Researcher: The target is a STAS/SEC14 domain-containing protein from Hymenobacteraceae, possibly just one domain of it: MRKTYYASAGLTLDYDQGQKTAYAVWNGFLNSQEFKEATLKCLQLMEEEGVVRWLADNRKMKAIRQADQHWFVENIMPRMLQSTLRRMATLVSEDMFNKMAVDQIMQRIEQPDHLVLRDFNDEAQALAWLMMPLTEQGQRNSKESNG

The starting design is a 94-residue minibinder: SIDELIAELRRLLRESKDPREAELLEQLIRALERLKEQAGSSNSAPIFREVIRIIFELGDALGNPYAAIRLAFYVYFAYVRLIRRARERREEKQ

Here is the predicted structure of the unmutated complex.
């Protein structure tokens, strides 16, 4: 059952314990203090509950300040990579989806084995992808080839 | 790998029609080449931070901060693997 873990003007963060899935709905512009607080709550949930799947709904989110982007890379990204997270779907506006030249690059290069990130412009498609069995994506029954 | 990323960035550069995008792509490619060269040295961390700065400038220029974040994730993973392999090579020679 999906329950609200944290809510502010800029973020509603829900968690479904049975599916180990978090839902982050971002709204509007967040100043640096608001962004850091909201992002740290996301990380807190991720670490405390062993979140496996993440839907980031950014369709109504305004631009993130460049300094806050740098802060995220330095302070959040390493802990996300050390977490239980396996899939992150980002739901973006139609306008943003059509501007994704970098997304073409990401489709053509090998992504990390343990965490797969994908963008969507349709919520049903994002959820369908998130809920696919994890063993199908993360395991190929080749346990003896660890070098 | 960093090599795969560089190759794809060169493809994007060839197709680019925006002078600001092209300039940033050229800067990014060069910084990634330097990062590869300096892997395992004490100088690689400042170069990694420069790569991240350029990625976010590119995201701003393209109006797509989420693509910048995804690219930063990929570069971070690739950088960690690059350092690990450089360490392994030093250990093999000893």
């Amino acid at each position: 059952m999906r329950k609200t873990y944290y809510a502010s003007a800029g973020l509603t963060l829900d968690y479904d314990q049975g599916q180990k899935t978090a839902y982050a709905v971002w709204n509007g512009f967040l100043n640096s203090q608001e962004f850091k607080e909201a992002t740290l709550k996301c990380l807190q949930l991720m670490e405390e509950e062993g979140v496996v799947r993440w839907l980031a709904d950014n369709r109504k989110m305004k631009a993130i300040r460049q300094a806050d982007q740098h802060w995220f890379v330095e302070n959040i990204m390493p802990r996300m990579l050390q977490s239980t997270l396996r899939r992150m779907a980002t739901l973006v506006s139609e306008d943003m989806f059509n501007k994704m030249a970098v997304d073409q690059i990401m489709q053509r290069i090998e992504q990390p084995d343990h965490l797969v990130l994908r963008d969507f412009n349709d919520e049903a498609q994002a959820l369908a992808w998130l809920m696919m069995p994890l063993t199908e994506q993360g395991q190929r029954n080749s346990k003896e080839s660890n070098g | 790998s960093i090599d795969e990323l560089i190759a794809e960035l060169r493809r994007l550069l060839r197709e680019s029609k925006d002078p600001r995008e092209a300039e940033l792509l050229e800067q990014l490619i060069r910084a990634l080449e330097r990062l590869k060269e300096q892997a395992g040295s004490s100088n690689s961390a400042p170069i990694f931070r420069e790569v991240i700065r350029i990625i976010f400038e590119l995201g701003d220029a393209l109006g797509n901060p989420y693509a910048a974040i995804r690219l930063a994730f990929y570069v971070y993973f690739a950088y960690v693997r690059l350092i690990r392999r450089a360490r392994e090579r030093r250990e093999e020679k000893q």

How does it sit on the target?

Modeller: Structures and binding changes alike are computed here, not measured in a laboratory. The binder's fourth helix supplies most of the interface. Its Phe73, Tyr74, Tyr76 and Phe77 cover a hydrophobic surface that includes target Met77, Leu81, Met106 and Leu117, while its Arg70 forms salt bridges with target Asp103 and Asp119. The first helix rests against target Ile105 and Ile109, and the third against target His70 and Val73.

Researcher: I'd welcome your opinion on whether Phe56Ile/Ile69Leu pushes the binder's predicted affinity up or down.

Modeller: Up, by a lot. In the third helix, Ile56 keeps the old ring's contacts with target Gln69 and His70 but trades Val73 for Gln66. In the fourth, Ile69 only grazes target Phe72 and Met77, whereas Leu69 settles against target Gln69. The new shapes may seat the helices better, though neither substitution can be credited alone. This mutant becomes the parent sequence.

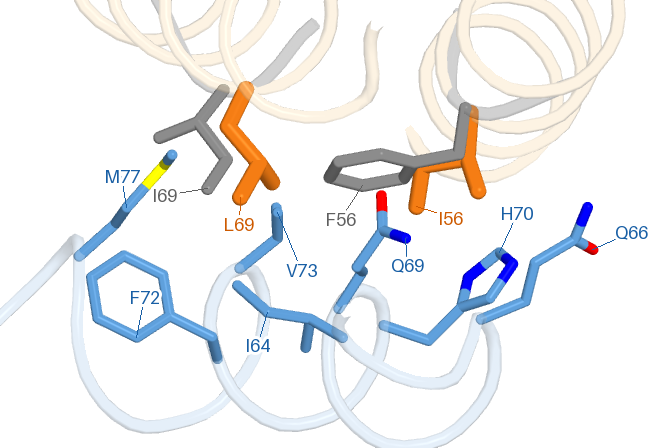
Phe56Ile/Ile69Leu near target Gln66, Gln69, His70 and Val73, with old side chains gray, new ones orange and target residues blue. Throughout, dashed lines are the polar contacts of just the one model drawn; some don't hold up in repeat predictions, and the text doesn't count them.

Researcher: True or false: Leu69Ile/Phe77His would boost the modelled affinity.

Modeller: False; it stays about level, so the parent sequence stands. Binder position 69 shifts from target Gln69 to Phe72. His77 keeps the phenylalanine's contacts with target Leu81, Pro112 and His114, losing Leu115. A more polar ring seems tolerable there, at least in this pairing.

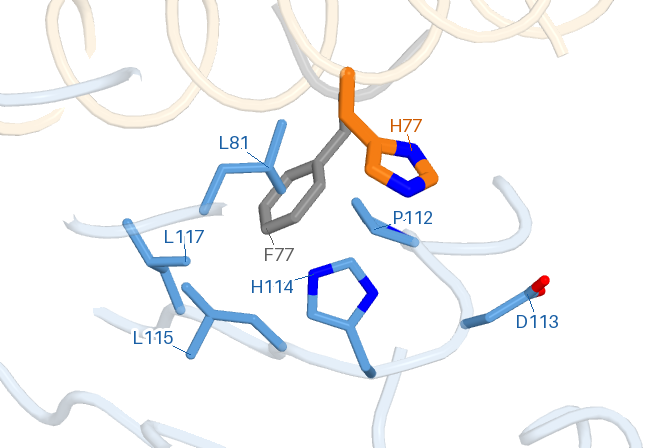
Phe77His beside target Leu81, Pro112, His114 and Leu115.

Researcher: Does Glu4Arg/Glu8Leu strengthen predicted binding?

Modeller: No, it stays about the same. In the first helix, Arg4 removes a like-charge pairing with target Glu110, leaves target Ile109, and hydrogen-bonds to the backbone of target Arg108 instead of Glu110. Leu8 gives up a salt bridge to target Arg108 and lies against Ile105 and Ile109. Gains and losses may cancel, and neither substitution is kept.

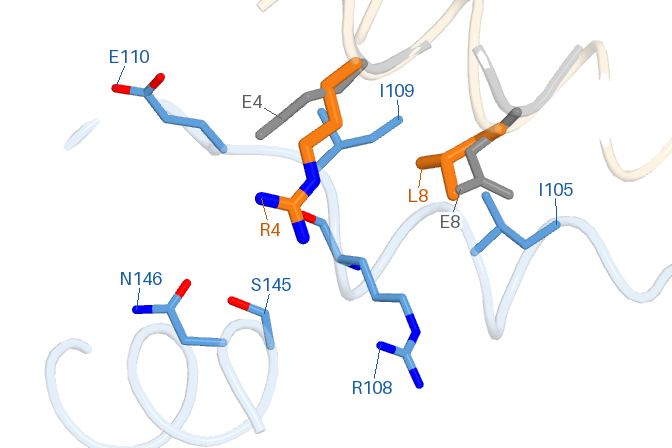
Glu4Arg/Glu8Leu beside target Ile105, Arg108, Ile109 and Glu110.

Researcher: Would you expect Pro65Ser/Ala67Phe to push affinity up or down?

Modeller: Up, with a large predicted gain. At the start of the fourth helix, Pro65 only brushes target Gln69, while Ser65 sits against it and hydrogen-bonds to the backbone of target Ile64, which proline cannot do. Phe67 extends alanine's contact with target Val102 to Ala101. Between them, binder Tyr66 moves from target Asn58, Met61 and Ile64 to the strand residues Thr90 and Val92. Any of these changes could contribute, and both substitutions join the parent sequence.

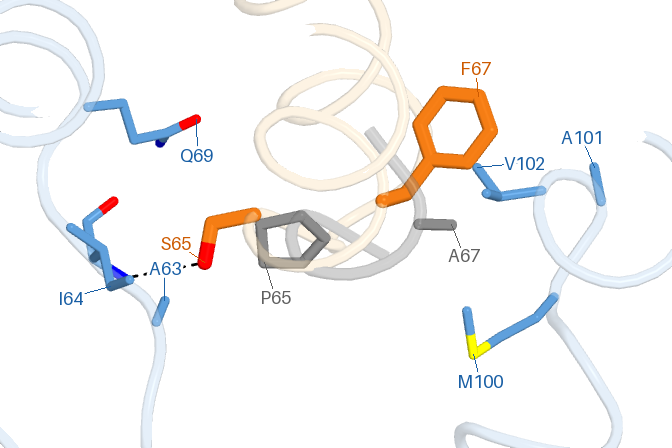
Pro65Ser/Ala67Phe beside target Ile64, Gln69, Ala101 and Val102.

Researcher: True or false: Ala68Gly would raise the predicted affinity.

Modeller: False; it goes down, so alanine stays. Binder Ala68 makes only glancing contact with target Gln69, and glycine makes no lasting contact. Elsewhere, binder Arg11, Leu12 and Phe67 lose their packing with target Arg108, Ile105 and Ala101, respectively. Glycine's flexibility may unsettle the fourth helix, which would explain effects so far away.

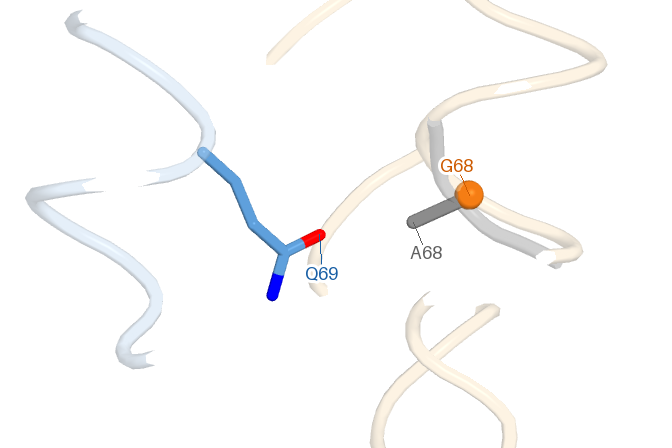
Ala68Gly beside target Gln69.

Researcher: Does Leu12Tyr/Arg81Gln tighten the modelled binding?

Modeller: No, it is much the same. In the first helix, Leu12 touches target Ala101 and Ile105, while Tyr12 keeps only Ala101. In the fourth, Arg81 skims target Pro112 and Asp113, and Gln81 finds no steady partner. These contacts appear to carry little weight, and the parent sequence is unchanged.

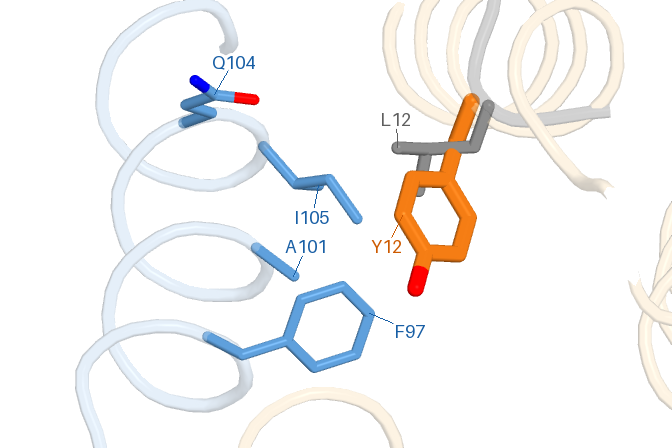
Leu12Tyr beside target Ala101 and Ile105.

Researcher: Which way does Leu12Arg move the predicted affinity?

Modeller: Neither direction, it seems, and it isn't kept. Like tyrosine, arginine holds on to target Ala101 and loses Ile105. With aliphatic, aromatic and charged side chains faring alike, binder position 12 is probably peripheral.

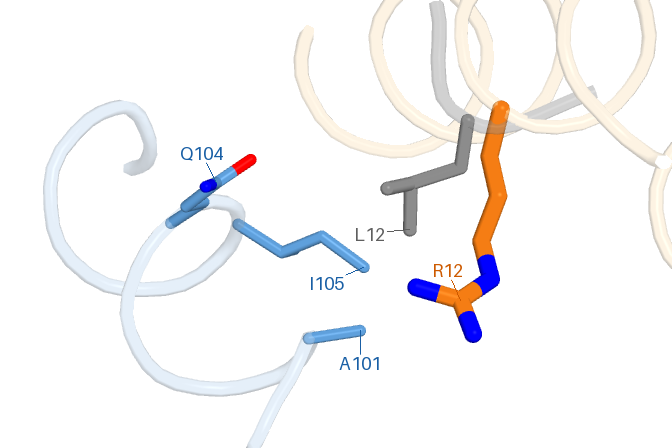
Leu12Arg beside target Ala101, Gln104 and Ile105.

Researcher: True or false: Phe67Tyr/Phe73Gln would boost the computed affinity.

Modeller: False; it falls sharply. Binder Tyr67 keeps target Val102 but loses Ala101, and binder Gln73 keeps target Met77 and Leu117 but loses Leu115. The first helix also sheds contacts. Both substitutions bring polar groups to hydrophobic surfaces, where burying them is probably costly, but their shares can't be separated. The parent sequence retains both phenylalanines.

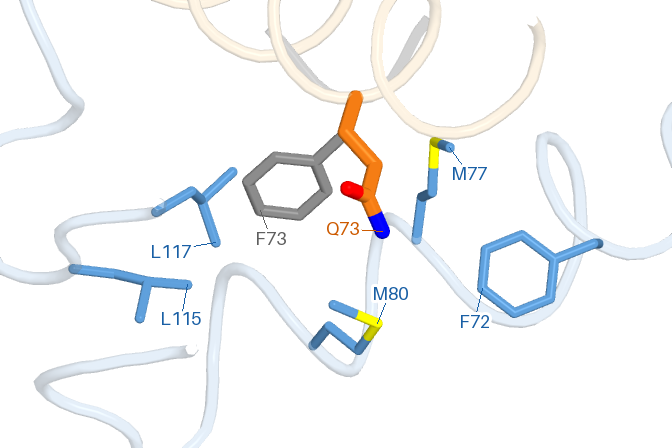
Phe73Gln among target Phe72, Met77, Met80, Leu115 and Leu117.

Researcher: Is Glu4Asp/Phe77Tyr predicted to strengthen binding?

Modeller: No, it stays roughly level, and the parent sequence stands. The shorter Asp4 still touches target Ile109 but loses both the backbone hydrogen bond and the like-charge pairing with target Glu110. Binder Tyr77 meets target Leu81, Pro112 and His114 just as phenylalanine does, so its hydroxyl seems to add little.

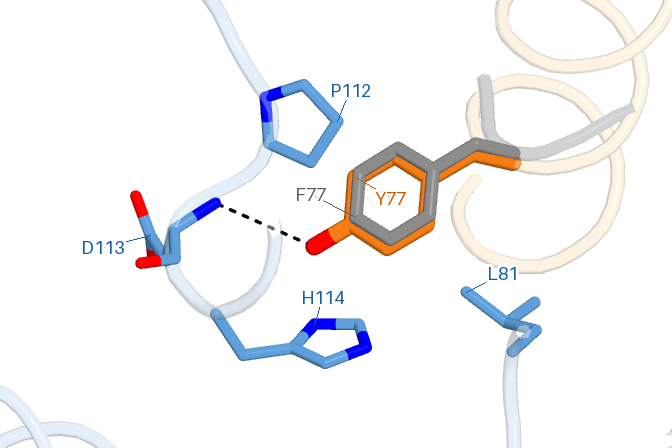
Phe77Tyr beside target Leu81, Pro112 and His114.

Researcher: What's your view on Leu5Ile/Tyr66Leu: is predicted affinity up or down?

Modeller: Down, so neither is carried forward. Binder Ile5 firms up a faint contact with target Ile109. Binder Tyr66 lies against target Thr90, Val92 and Met100 and hydrogen-bonds to Asp119, whereas Leu66 has no hydroxyl and touches target Asn58 and Met96 instead. Binder Tyr74 also loses its hydrogen bond to the backbone of target Glu110. Losing Tyr66 is the likelier cause, though this mutant doesn't isolate it.

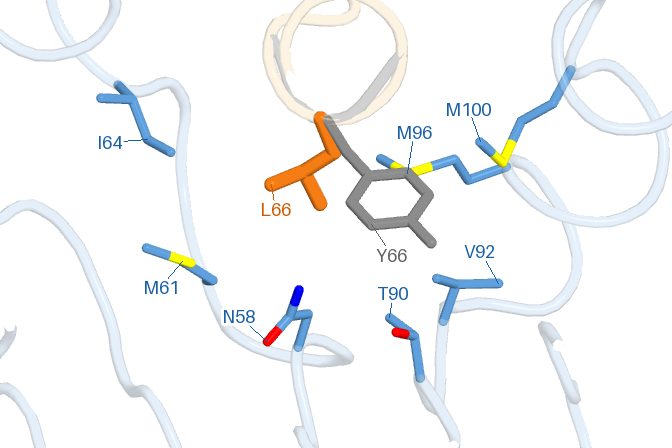
Tyr66Leu among target Asn58, Thr90, Val92, Met96 and Met100.

Researcher: True or false: Phe77Ala would increase the modelled affinity.

Modeller: True, it goes up. Binder Ala77 still touches target Leu81 and Pro112, giving up only His114. Since histidine and tyrosine, each in a double mutant, fare like phenylalanine, I infer that a ring is more bulk than this spot needs, and that a methyl group lets the helix settle more comfortably. Ala77 enters the parent sequence.

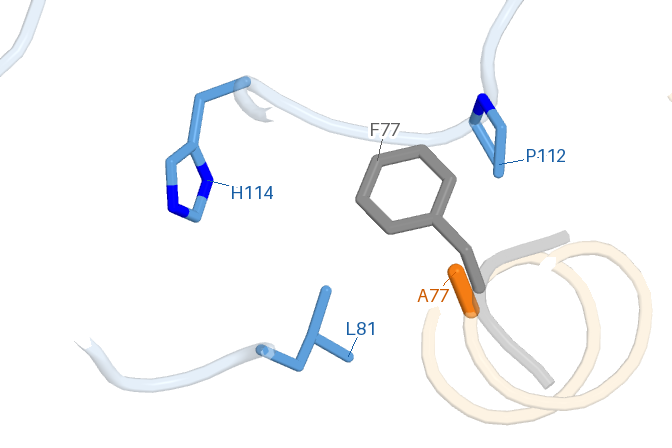
Phe77Ala beside target Leu81, Pro112 and His114.

Researcher: Does Arg11Lys/Leu69Met strengthen the computed binding?

Modeller: No, it stays about the same. Binder Lys11 leaves a positive charge near target Arg108, just as arginine does. Binder Met69 keeps target Gln69 but exchanges Phe72 and Met77 for Val73. Both substitutions largely preserve the chemistry, which may explain the result, and neither is adopted.

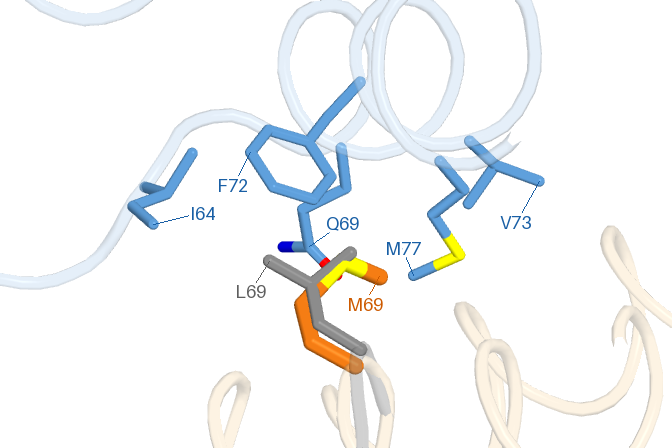
Leu69Met among target Gln69, Phe72, Val73 and Met77.

Researcher: Would Leu12Arg/Tyr76Leu send the expected affinity up or down?

Modeller: Neither, apparently. Binder Arg12 only grazes target Ile105, where leucine makes firm contact. In the fourth helix, Leu76 keeps tyrosine's contacts with target Met77 and Pro78 but no longer reaches Leu81. These losses seem affordable, and the parent sequence stays as it is.

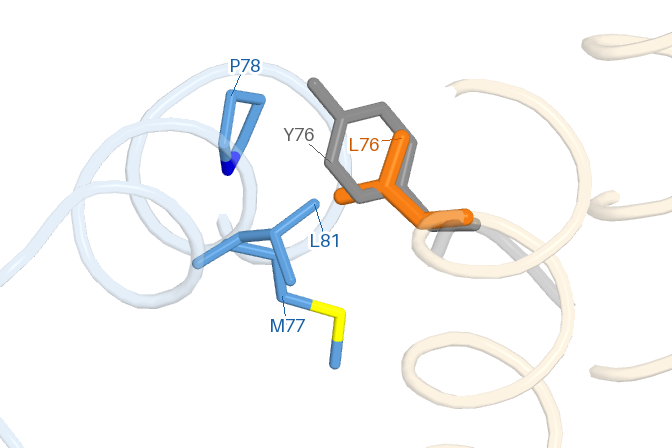
Tyr76Leu beside target Met77, Pro78 and Leu81.

Researcher: True or false: Ile52Ala/Val80Tyr would boost the modelled affinity.

Modeller: False; it goes down. In the third helix, Ile52 rests on target Val73, which Ala52 scarcely reaches, although binder Phe48 now touches it. In the fourth, Tyr80 contacts target Leu81 as valine does, adding bulk without a new partner. Lost packing, crowding or both could be responsible, and the mutant is dropped.

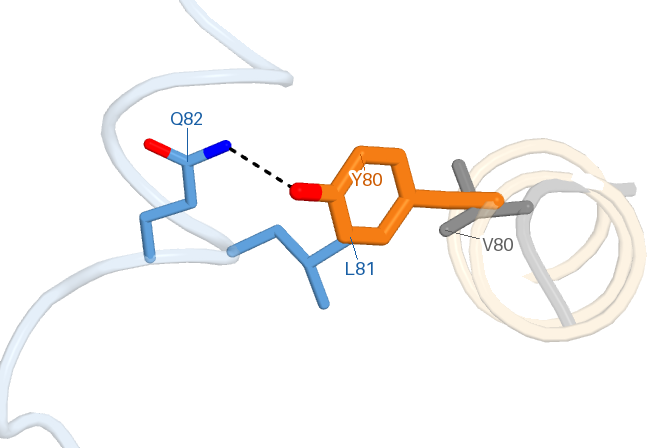
Val80Tyr beside target Leu81 and Gln82.

Researcher: Does Tyr76Leu alone strengthen predicted binding?

Modeller: No, it stays about the same, and tyrosine remains. Leucine again covers target Met77 and Pro78 without Leu81. A medium-sized hydrophobic side chain appears sufficient, which also argues against opposing effects hiding in the Leu12Arg/Tyr76Leu mutant.

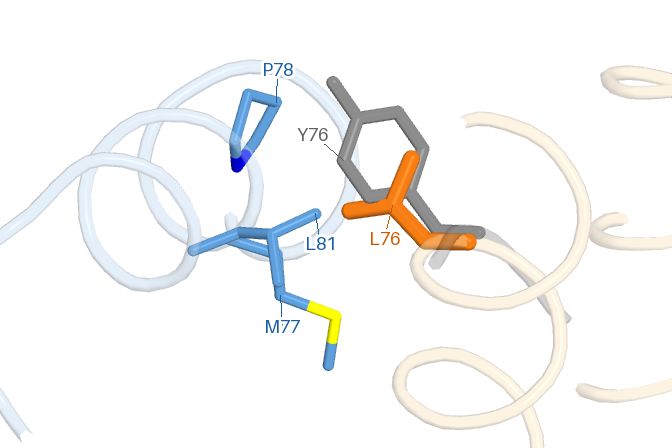
Tyr76Leu alone, beside target Met77, Pro78 and Leu81.

Researcher: I'd welcome your opinion on which way Asn64Ser moves predicted affinity.

Modeller: Neither way, it seems. In the loop before the fourth helix, asparagine and serine both touch target Met96, and neighbouring binder Ser65 gains a contact with target Ile64. Either small polar residue appears to serve, so the parent sequence keeps asparagine.

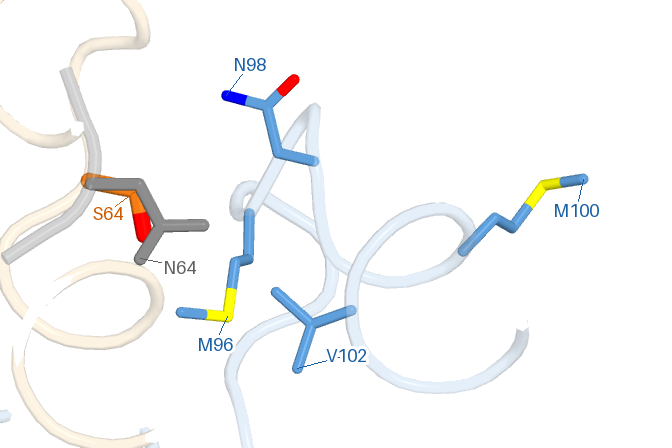
Asn64Ser near target Met96, Asn98 and Met100.

Researcher: True or false: Leu9Phe/Ala72Ile would boost the computed affinity.

Modeller: False; it goes down, and the mutant is set aside. Neither residue at binder position 9 has a steady target partner, so contacts can't explain its role. Binder Ile72 adds target Val73 to alanine's contact with Met77, but binder Leu69 loses target Met77, and binder Arg70 loses target Met106 and its hydrogen bond to the backbone of target Leu117. Added bulk may displace the fourth helix.

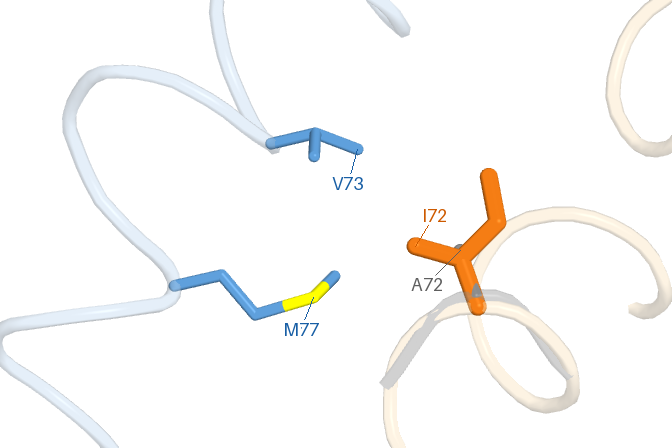
Ala72Ile beside target Val73 and Met77.

Researcher: Which design is best overall?

Modeller: The one carrying Phe56Ile/Pro65Ser/Ala67Phe/Ile69Leu/Phe77Ala, which has a confidently modelled interface and is predicted to bind far better than the start.

Its sequence is: SIDELIAELRRLLRESKDPREAELLEQLIRALERLKEQAGSSNSAPIFREVIRIIIELGDALGNSYFALRLAFYVYAAYVRLIRRARERREEKQ

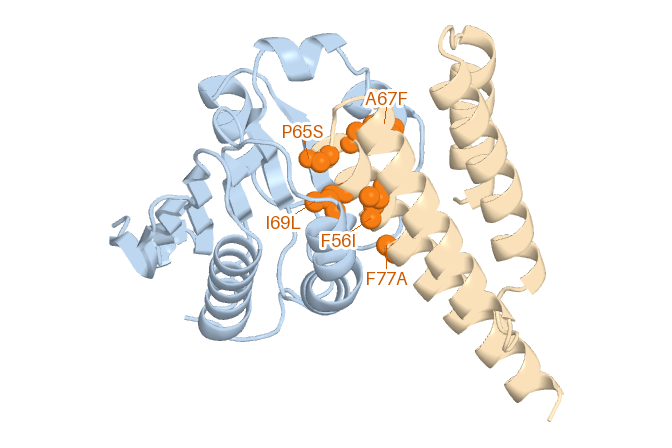
The final complex, with the target pale blue, the binder pale orange and side chains that differ from the start as orange spheres.

Researcher: What does this target want from a binder?

Modeller: The predictions favor a closely fitting hydrophobic face on the fourth helix: Phe67 on target Val102, Leu69 on target Phe72 and Met77, and Phe73 among target Met77, Met80, Leu115 and Leu117. The third helix supports it with aliphatic Ile52 and Ile56. Polar groups are favored where they have partners, with Ser65 bonding to the backbone of target Ile64, Tyr66 to target Thr90 and Asp119, Arg70 to target Asp119, and Tyr74 to the backbone of target Glu110. Alanine suits binder positions 68 and 77, while 4, 8, 11, 12, 64 and 76 tolerate the substitutions tried.

The predictions disfavor glycine at binder position 68. Less certainly, because the evidence comes from double mutants, they also disfavor added polarity at 67 and 73, losing the tyrosine at 66, trimming 52, and extra bulk at 9, 72 and 80.